# Mutational analysis of a minibinder against the chaperone modulator CbpM

The target is the chaperone modulator CbpM from Mycobacteriales; the sequence used may be a single domain of it.

Target sequence: MTTDETGSRRYVLAVRTTDASGYPLVEIDAIATDSGLHPDLVVRLIALGAVEAAGGTRSAPLFPADTAARLARIVRLRRDLGLNYAGALLATDLLSRIEALEDILEGLDALPARPASPARPTSSVGIVIRRRR

Starting binder sequence: SLSEEDFKELKEILKILKQMELYSKKKNSEDYKELRKRLQEKLAKILVKSNLDIEELEKFFDFDNEDGKEFFEKIKKKKEEKNQ

Co-folded model of the target and the binder:
């Protein structure tokens, strides 16, 4: 830790290499390989706002693991529907929002619908399951 | 804000798109062409119901692409019929 304590103080920023769930972030070369897109197109799509860097450094940015699939979808929408890049970006963003909502709804279905009542369990199986952790 | 019907249509669009992604190496197949047609029909339904007018929608299509021109014209015709 340096001796500077203000906003001008020098500090070491942690380089993020994983997302919030612990999955590795990916570099542009991996995105190009996995999407089948030329690296120049990947860079151009990033510059157009198709995805934002989630980690890495300015010179070596890292992106979410699903970036290759996202960029491939953008290109597919453009080619198959005749959208321009602005239209394909918008459509992909909307579809990604729907996917996220579906994931949230699935998570809600996995939560207990109600708190466990003080019902009289007929066996210890439920109690053992709850105390496994 | 999304209506319940619009949300269902977007989910169907996602399903079709994921199916087309499985056929990426078989783009000339009748199954792929059918999925593409269904995708266009469902997206058109949403765009026709939207508050976007034809001039706003025009900004998202590639008119150098023949499929894009044809798809846009279908949407335009349906919006004009809705306004009559």
């Amino acid at each position: 830790m340096t001796t500077d304590e203000t906003g001008s103080r020098r500090y070491v920023l942690a380089v993020r290499t994983t997302d919030a769930s612990g999955y590795p972030l990916v570099e542009i070369d991996a995105i190009a390989t996995d999407s089948g897109l030329h690296p120049d197109l990947v860079v151009r799509l990033i510059a157009l706002g198709a995805v934002e860097a989630a980690g890495g450094t300015r010179s070596a940015p890292l992106f979410p693991a699903d970036t290759a699939a996202r960029l491939a979808r953008i290109v597919r929408l453009r080619r198959d529907l005749g959208l321009n890049y602005a239209g394909a970006l918008l459509a992909t963003d909307l579809l990604s929002r729907i996917e996220a909502l579906e994931d949230i709804l699935e998570g809600l279905d996995a939560l207990p619908a109600r708190p466990a009542s003080p019902a009289r369990p007929t066996s210890s199986v439920g109690i053992v399951i709850r105390r496994r952790r | 804000s999304l209506s319940e019907e619009d949300f269902k249509e977007l989910k169907e669009i996602l399903k079709i798109l994921k199916q087309m992604e499985l056929y990426s190496k078989k783009k000339n197949s009748e199954d792929y062409k059918e999925l593409r047609k269904r995708l266009q029909e469902k997206l058109a339904k949403i765009l026709v119901k939207s508050n976007l007018d034809i001039e706003e929608l025009e900004k998202f299509f590639d008119f150098d692409n023949e499929d894009g021109k044809e798809f846009f014209e279908k949407i335009k015709k349906k919006k004009e019929e809705k306004n009559q």

Every structure and every binding outcome below is computed by a prediction model, not measured.

## K27E

The first mutant replaces K27 of the binder with E. The mutation is expected to enhance affinity, and it is carried forward into the parent sequence. Position 27 lies in the loop after the binder's first helix. There, K27 sits close to the target's R79, positive charge facing positive charge. E27 instead forms salt bridges with the target's R76 and R79. Two further hydrogen bonds to the target's R76 appear, one from the backbone of binder M20 and one from binder Y32. The likely reason for the gain is charge: an acidic side chain suits this basic patch, where a lysine is repelled.

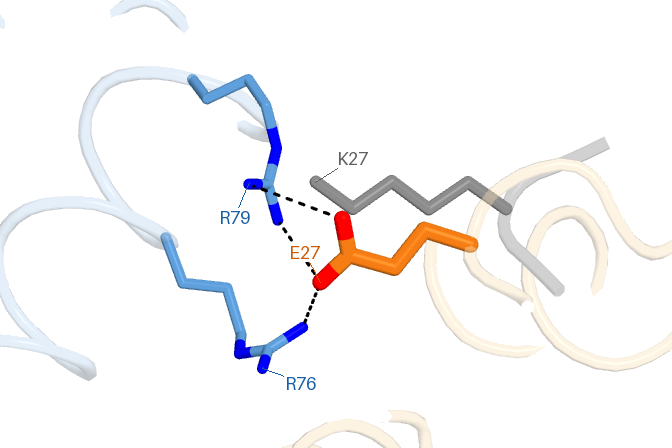
K27E in the binder, with the old side chain in gray, the new one in orange and the target's R76 and R79 in blue. These views use one predicted model apiece and draw its polar contacts as dashes; only those that persist from model to model count as bonds in the text.

## K11R

The next mutant carries K11R, in the middle of the binder's first helix. By the score it is level with the parent sequence, which therefore stays as it is. K11 lies against the target's E102. R11 keeps that contact and adds a salt bridge to the same residue. Both side chains are long and positively charged, so either one suits an acidic partner. That similarity probably explains why the additional salt bridge brings no predicted advantage.

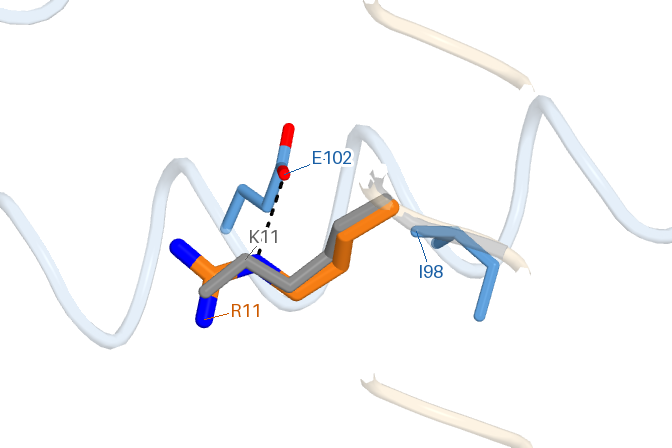
K11R in the binder, shown with the target's I98 and E102.

## F60T

Here F60, in the binder's third helix, becomes T. The mutant is inferior by the score, and the parent sequence is retained. F60 rests against the target's A86, G87 and L90, while its backbone pairs with the backbone of the target's N84. T60 keeps the backbone pairing but touches only G87. Elsewhere, the backbone hydrogen bond from binder M20 to the target's R76 disappears, and binder L43 replaces binder Q40 in contact with the target's L81. The smaller, more polar side chain clearly gives up nonpolar contact, but with other contacts shifting too, the cause of the decline is not settled.

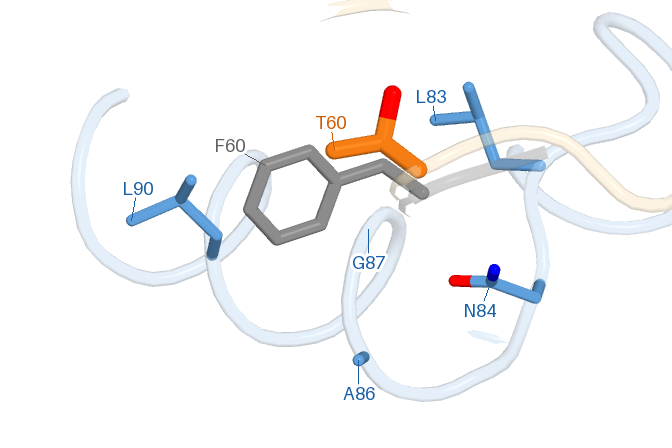
F60T in the binder, shown with the target's L83, N84, A86, G87 and L90.

## F61Y

This mutant changes the neighboring residue, F61, to Y. It is far inferior to the parent sequence by the score, and the mutation is dropped. F61 sits in a loop, where its ring packs against the target's L83 and its backbone hydrogen-bonds to the target's N84. Y61 still reaches L83 and also touches the target's G82, but the hydrogen bond to N84 is gone. Farther away, binder F7 loses its contact with the target's I98, and the M20 backbone bond to R76 is lost again. Y differs from F only by a hydroxyl group, so a plausible inference is that this nonpolar site tolerates the added polar group poorly.

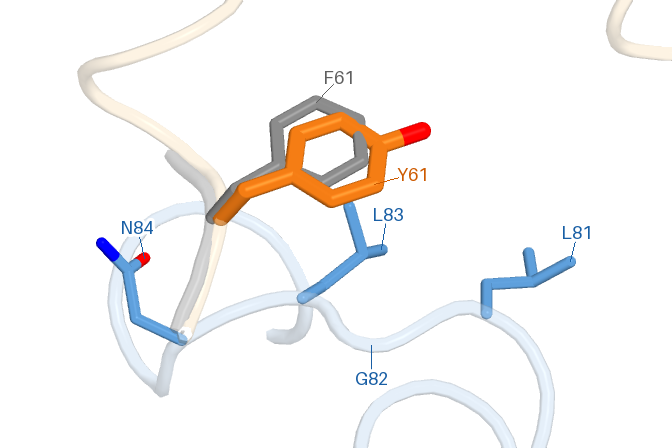
F61Y in the binder, shown with the target's L81, G82, L83 and N84.

## E21Y

In this mutant, E21 near the end of the binder's first helix is replaced by Y. The mutation is expected to reduce affinity by a large margin, so the parent sequence does not change. E21 forms a salt bridge with the target's R73 and lies against the target's R76. Y21 has no salt bridge and makes only marginal contact with R76. Two hydrogen bonds to R76, from the backbone of binder M20 and from binder Y32, are also lost, while binder L14 picks up a contact with the target's I98. Loss of the negative charge beside two arginines is the probable reason.

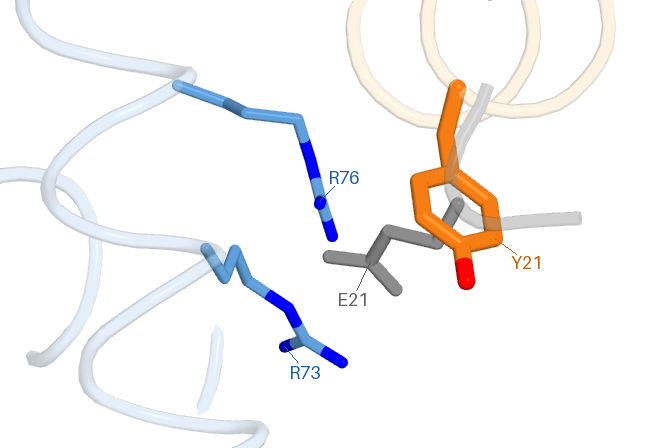
E21Y in the binder, shown with the target's R73 and R76.

## D6M and L43M

Two mutations are made together: D6M at the start of the binder's first helix and L43M in its second. The double mutant is superior by the score, and both mutations enter the parent sequence. Neither D6 nor M6 has a lasting contact with the target. L43 only grazes the target's L81, whereas M43 packs firmly against it. Binder L10 also gains a contact with the target's L94, although the M20 backbone bond to R76 and a contact between binder N65 and the target's G82 are lost. The longer, flexible M side chain may fill the space beside L81 better, but no mutant separates the two changes, so the credit remains shared.

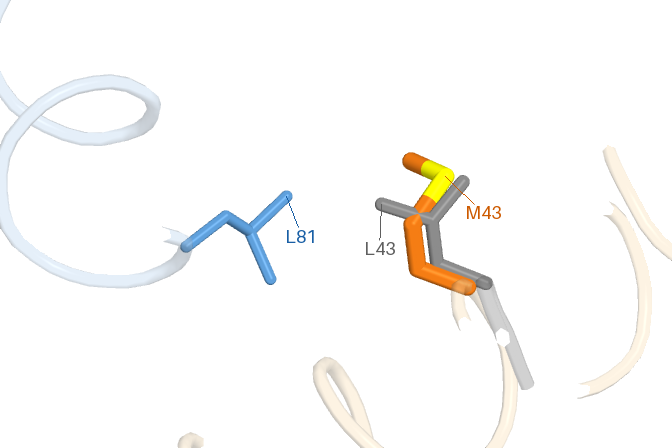
L43M in the binder, shown with the target's L81.

## M20V and Q40T

This double mutant combines M20V in the first helix with Q40T in the second. It is inferior to the parent sequence by the score, and neither mutation is kept. M20 packs on the target's D80, while V20 merely brushes the target's R76. The side chain of Q40 hydrogen-bonds to the backbone of D80 and lies on the target's L81; T40 keeps only the L81 contact. Binder R36 takes up a hydrogen bond to the D80 backbone, yet binder L17, E21 and Y32 lose contacts with the target's L77, R76 and D80 respectively. Both new side chains are shorter, which plausibly costs reach, though the share of each is unknown.

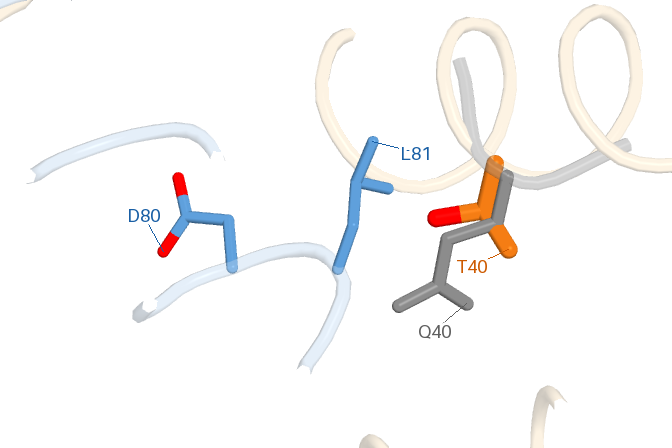
Q40T in the binder, shown with the target's D80 and L81.

## M20S

Position 20 is now changed by itself, from M to S. The mutation is expected to reduce affinity strongly, and the parent sequence stands. S20 loses the packing of M20 on the target's D80 and scarcely meets the target's R76. The changes extend along the interface: binder F7 no longer touches the target's L101 and L105, and binder Y32 loses its hydrogen bond to R76. A short, polar side chain cannot cover the surface that a long, nonpolar M covers, which is the likeliest source of the decline.

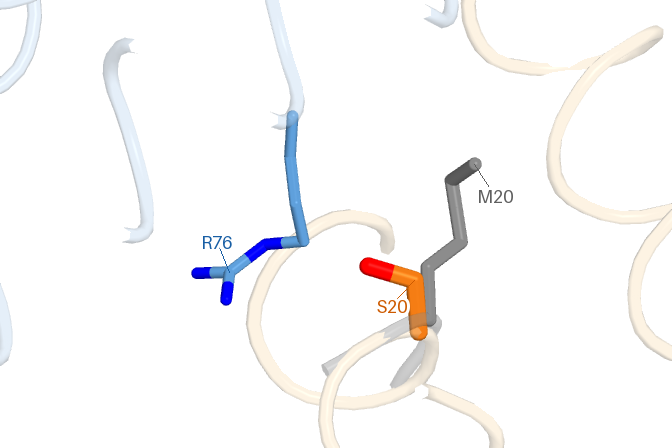
M20S in the binder, with the old binder laid onto the new pose and the target's R76 shown.

## Y32D

The mutant Y32D alters a residue in the binder's second helix. By the score it is inferior to the parent sequence, which is retained. Y32 packs on the target's D80 and hydrogen-bonds to the target's R76, R79 and D80. D32 exchanges all of this for one salt bridge with R76. Binder M20 and E21 also lose their packing on D80 and R76, while binder L14 gains a contact with the target's I98. The new negative charge suits the arginines but not the nearby D80, and this mixed setting may explain why the salt bridge does not compensate.

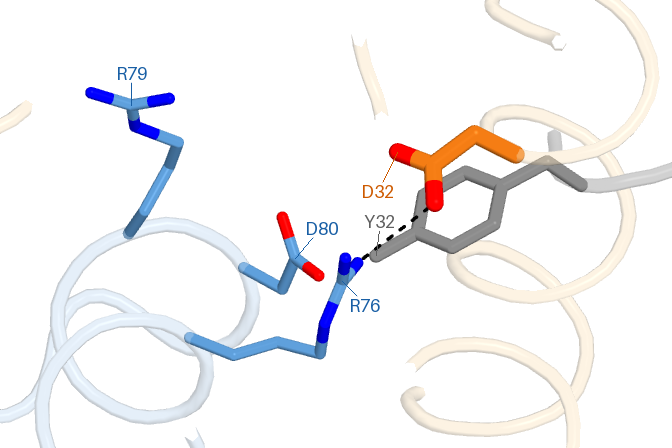
Y32D in the binder, shown with the target's R76, R79 and D80.

## E30P and F60N

This mutant pairs E30P, in the binder's second helix, with F60N in its third. The score places it level with the parent sequence, and neither mutation is adopted. Residue 30 has no lasting contact with the target as either E or P. F60 packs on the target's G87 and L90; N60 keeps the G87 contact and loses L90. The backbone pairing with the target's N84 survives, as expected for a bond that does not involve the side chain. Its persistence may help this position to tolerate N.

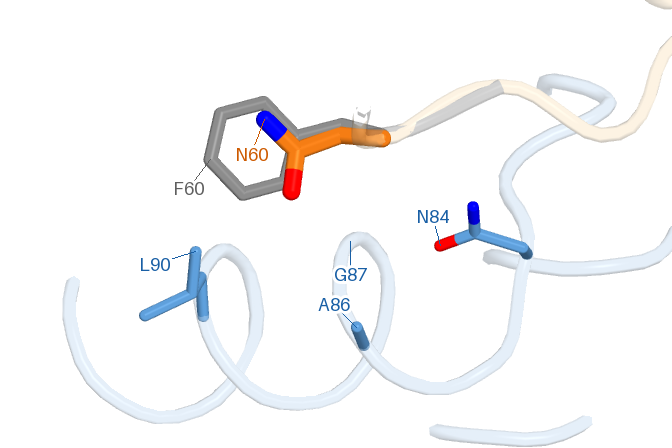
F60N in the binder, made together with E30P and shown with the target's N84, A86, G87 and L90.

## F60N

F60N is next tested alone. It too is level with the parent sequence by the score, and the parent does not change. As in the double mutant, N60 retains the backbone pairing with the target's N84 and the contact with G87, but not the one with L90. Binder N65 gains a side-chain hydrogen bond to the backbone of the target's R79 and a contact with G82, whereas the backbone bond from binder F61 to N84 is lost. T60 was predicted to be worse in an earlier parent with much the same direct contacts, so these contacts do not explain why N is tolerated and T is not.

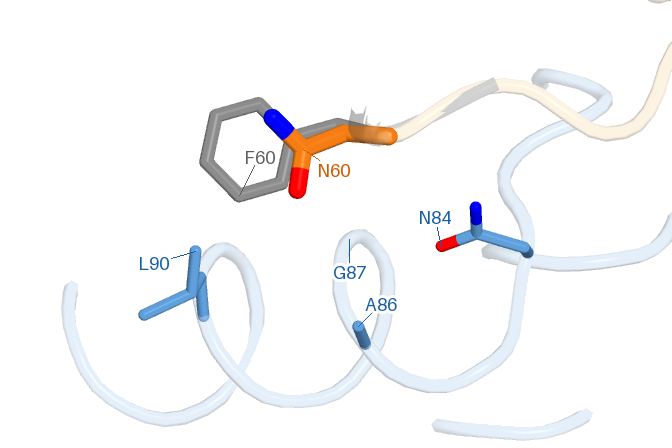
F60N alone in the binder, shown with the target's N84, A86, G87 and L90.

## D62E

In this mutant, the loop residue D62 becomes E. The mutation is expected to leave affinity essentially unchanged, and it is not carried forward. D62 forms a salt bridge with the target's R78, pairs through its backbone with the target's G82 and packs on the target's N84. E62 reproduces all three interactions. The two side chains share the same negative charge and differ little in length, which fits the neutral outcome.

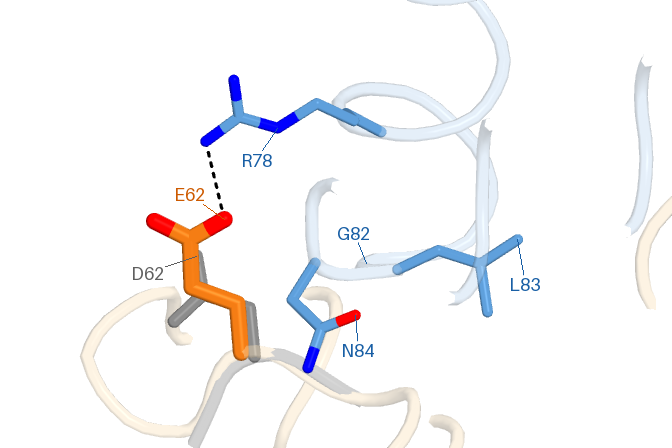
D62E in the binder, shown with the target's R78, G82, L83 and N84.

## Q40E and K59R

Here Q40E in the second helix is combined with K59R in the third. The double mutant matches the parent sequence by the score, and the parent is kept. E40 still lies on the target's L81 but loses the side-chain hydrogen bond that Q40 makes to the backbone of the target's D80. Binder R36 now makes a hydrogen bond to that backbone, while binder M20 loses its contact with D80. R59 keeps the backbone hydrogen bond of K59 to the target's N84. The R36 bond may offset the one lost at position 40.

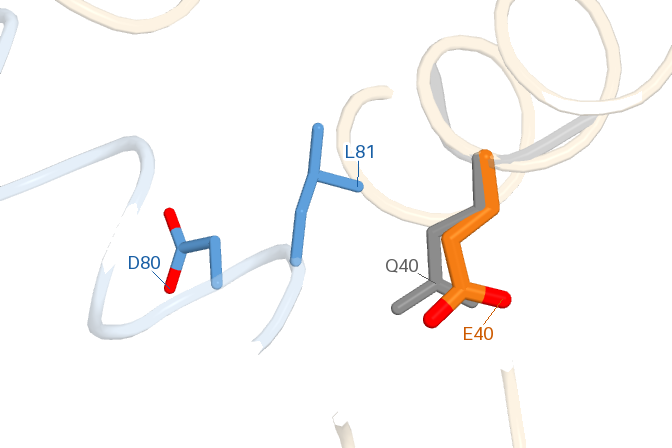
Q40E in the binder, with the old binder laid onto the new pose and the target's D80 and L81 shown.

## E27W

This mutant returns to loop position 27 and replaces E with W. It is inferior by the score, and E27 remains in the parent sequence. E27 holds salt bridges with the target's R76 and R79; W27 has only a marginal contact with R79. Binder E21 picks up a salt bridge with R76, but binder Y32 loses its hydrogen bond to that residue and binder F7 its contact with the target's L101. The large, neutral W probably fails because it cannot supply the negative charge that the two arginines favor.

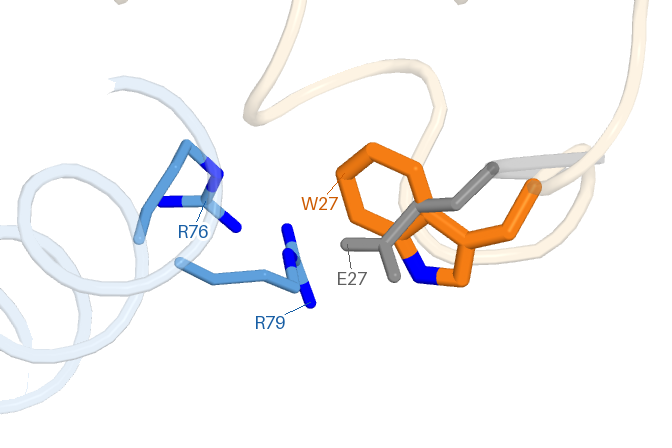
E27W in the binder, shown with the target's R76 and R79.

## S24A

The mutation S24A lies in the same loop of the binder. The score does not distinguish this mutant from the parent sequence, so S24 is kept. S24 has no lasting contact with the target, and A24 makes only a slight one with the target's R76. Binder N65 gains a contact with the target's G82 and a side-chain hydrogen bond to the backbone of R79, while the F61 backbone bond to N84 is lost. A small change at a site with so little contact would be expected to matter little.

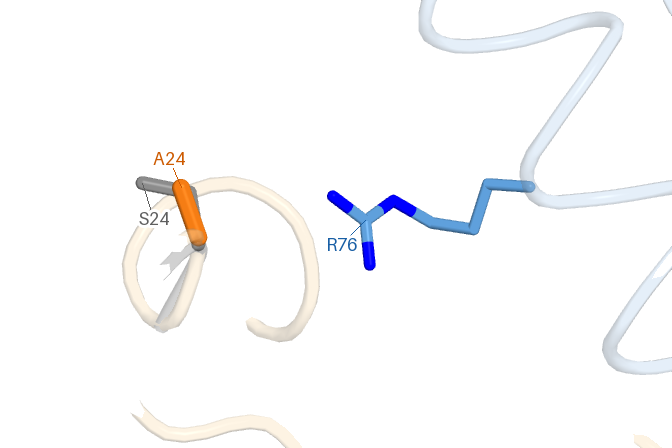
S24A in the binder, shown with the target's R76.

## Y32L and F61E

Two interface residues change together in this mutant: Y32L in the second helix and F61E in the loop before the fourth. It is far inferior to the parent sequence by the score, and neither mutation is kept. In the parent, Y32 packs on the target's D80 and hydrogen-bonds to R76, R79 and D80, while F61 packs on L83 and bonds through its backbone to N84. For the mutant, the model does not settle on a reliable placement of the binder, so no new contacts can be read. L cannot form the side-chain hydrogen bonds of Y, and E puts a charge where a nonpolar ring had been; either or both could contribute.

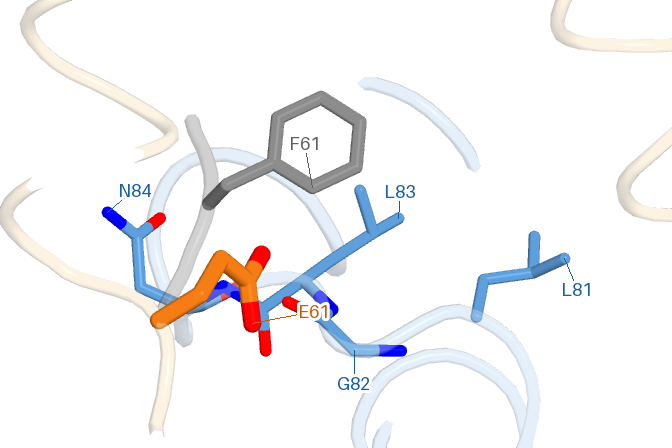
F61E in the binder, laid onto the earlier design's pose with the target's L81, G82, L83 and N84.

## E27Y

The final mutant places Y at position 27. The mutation is expected to reduce affinity, and the parent sequence again stays unchanged. Y27 packs on the target's R79 and hydrogen-bonds to D80, but the salt bridges of E27 with R76 and R79 are gone. Binder L14 and N65 gain contacts with I98 and the backbone of R78, while binder L10 loses L94 and binder Y32 its bond to R76. As with W, the absence of negative charge is the simplest explanation.

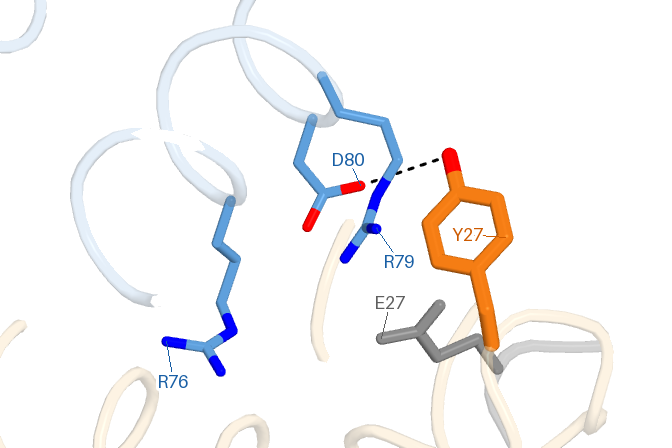
E27Y in the binder, shown with the target's R76, R79 and D80.

## The best sequence overall

The best sequence is the parent established by D6M and L43M on top of K27E. It is far superior to the starting binder by the score, and its interface is predicted with confidence.

Final binder sequence: SLSEEMFKELKEILKILKQMELYSKKENSEDYKELRKRLQEKMAKILVKSNLDIEELEKFFDFDNEDGKEFFEKIKKKKEEKNQ

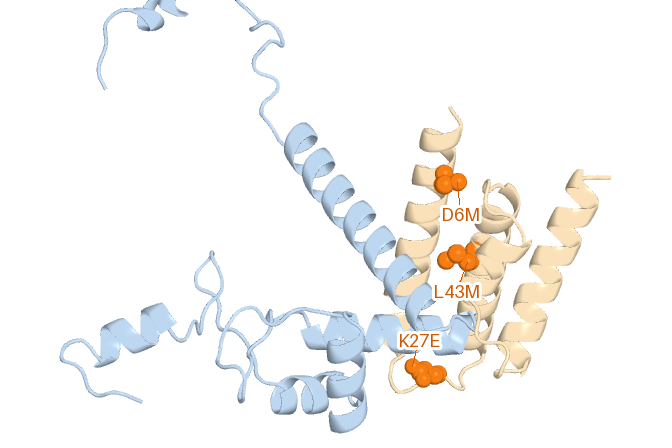
The whole final complex, with the target in pale blue, the binder in pale orange and the side chains that differ from the start as orange spheres.

## What this target wants from a binder

The predictions favor acidic side chains opposite the target's arginines. E at position 27 is preferred to K, W and Y, and E21 is far better than Y. At position 62, D and E serve equally well beside R78. On the opposite side of the charge balance, K or R at position 11 suits the target's E102.

Around the target's D80 and L81, the predictions favor a long, nonpolar M at position 20; S is much worse, and V is worse in a pair with Q40T. Y32 is preferred to D, and its replacement by L fails only in company with F61E. M43 packs well on L81, but its benefit cannot be separated from that of D6M.

At position 61 a plain aromatic ring is favored: Y is far worse, and E fails alongside Y32L. Position 60 is less clear, since N is tolerated and T is not. The nonpolar row formed by binder F7, L10, I13, L14 and L17 also lines the interface, but none of these residues is mutated, so their importance is inferred from contacts alone. The main things to avoid are positive charge near R79, loss of acidic groups near R73 and R76, and polar additions at position 61.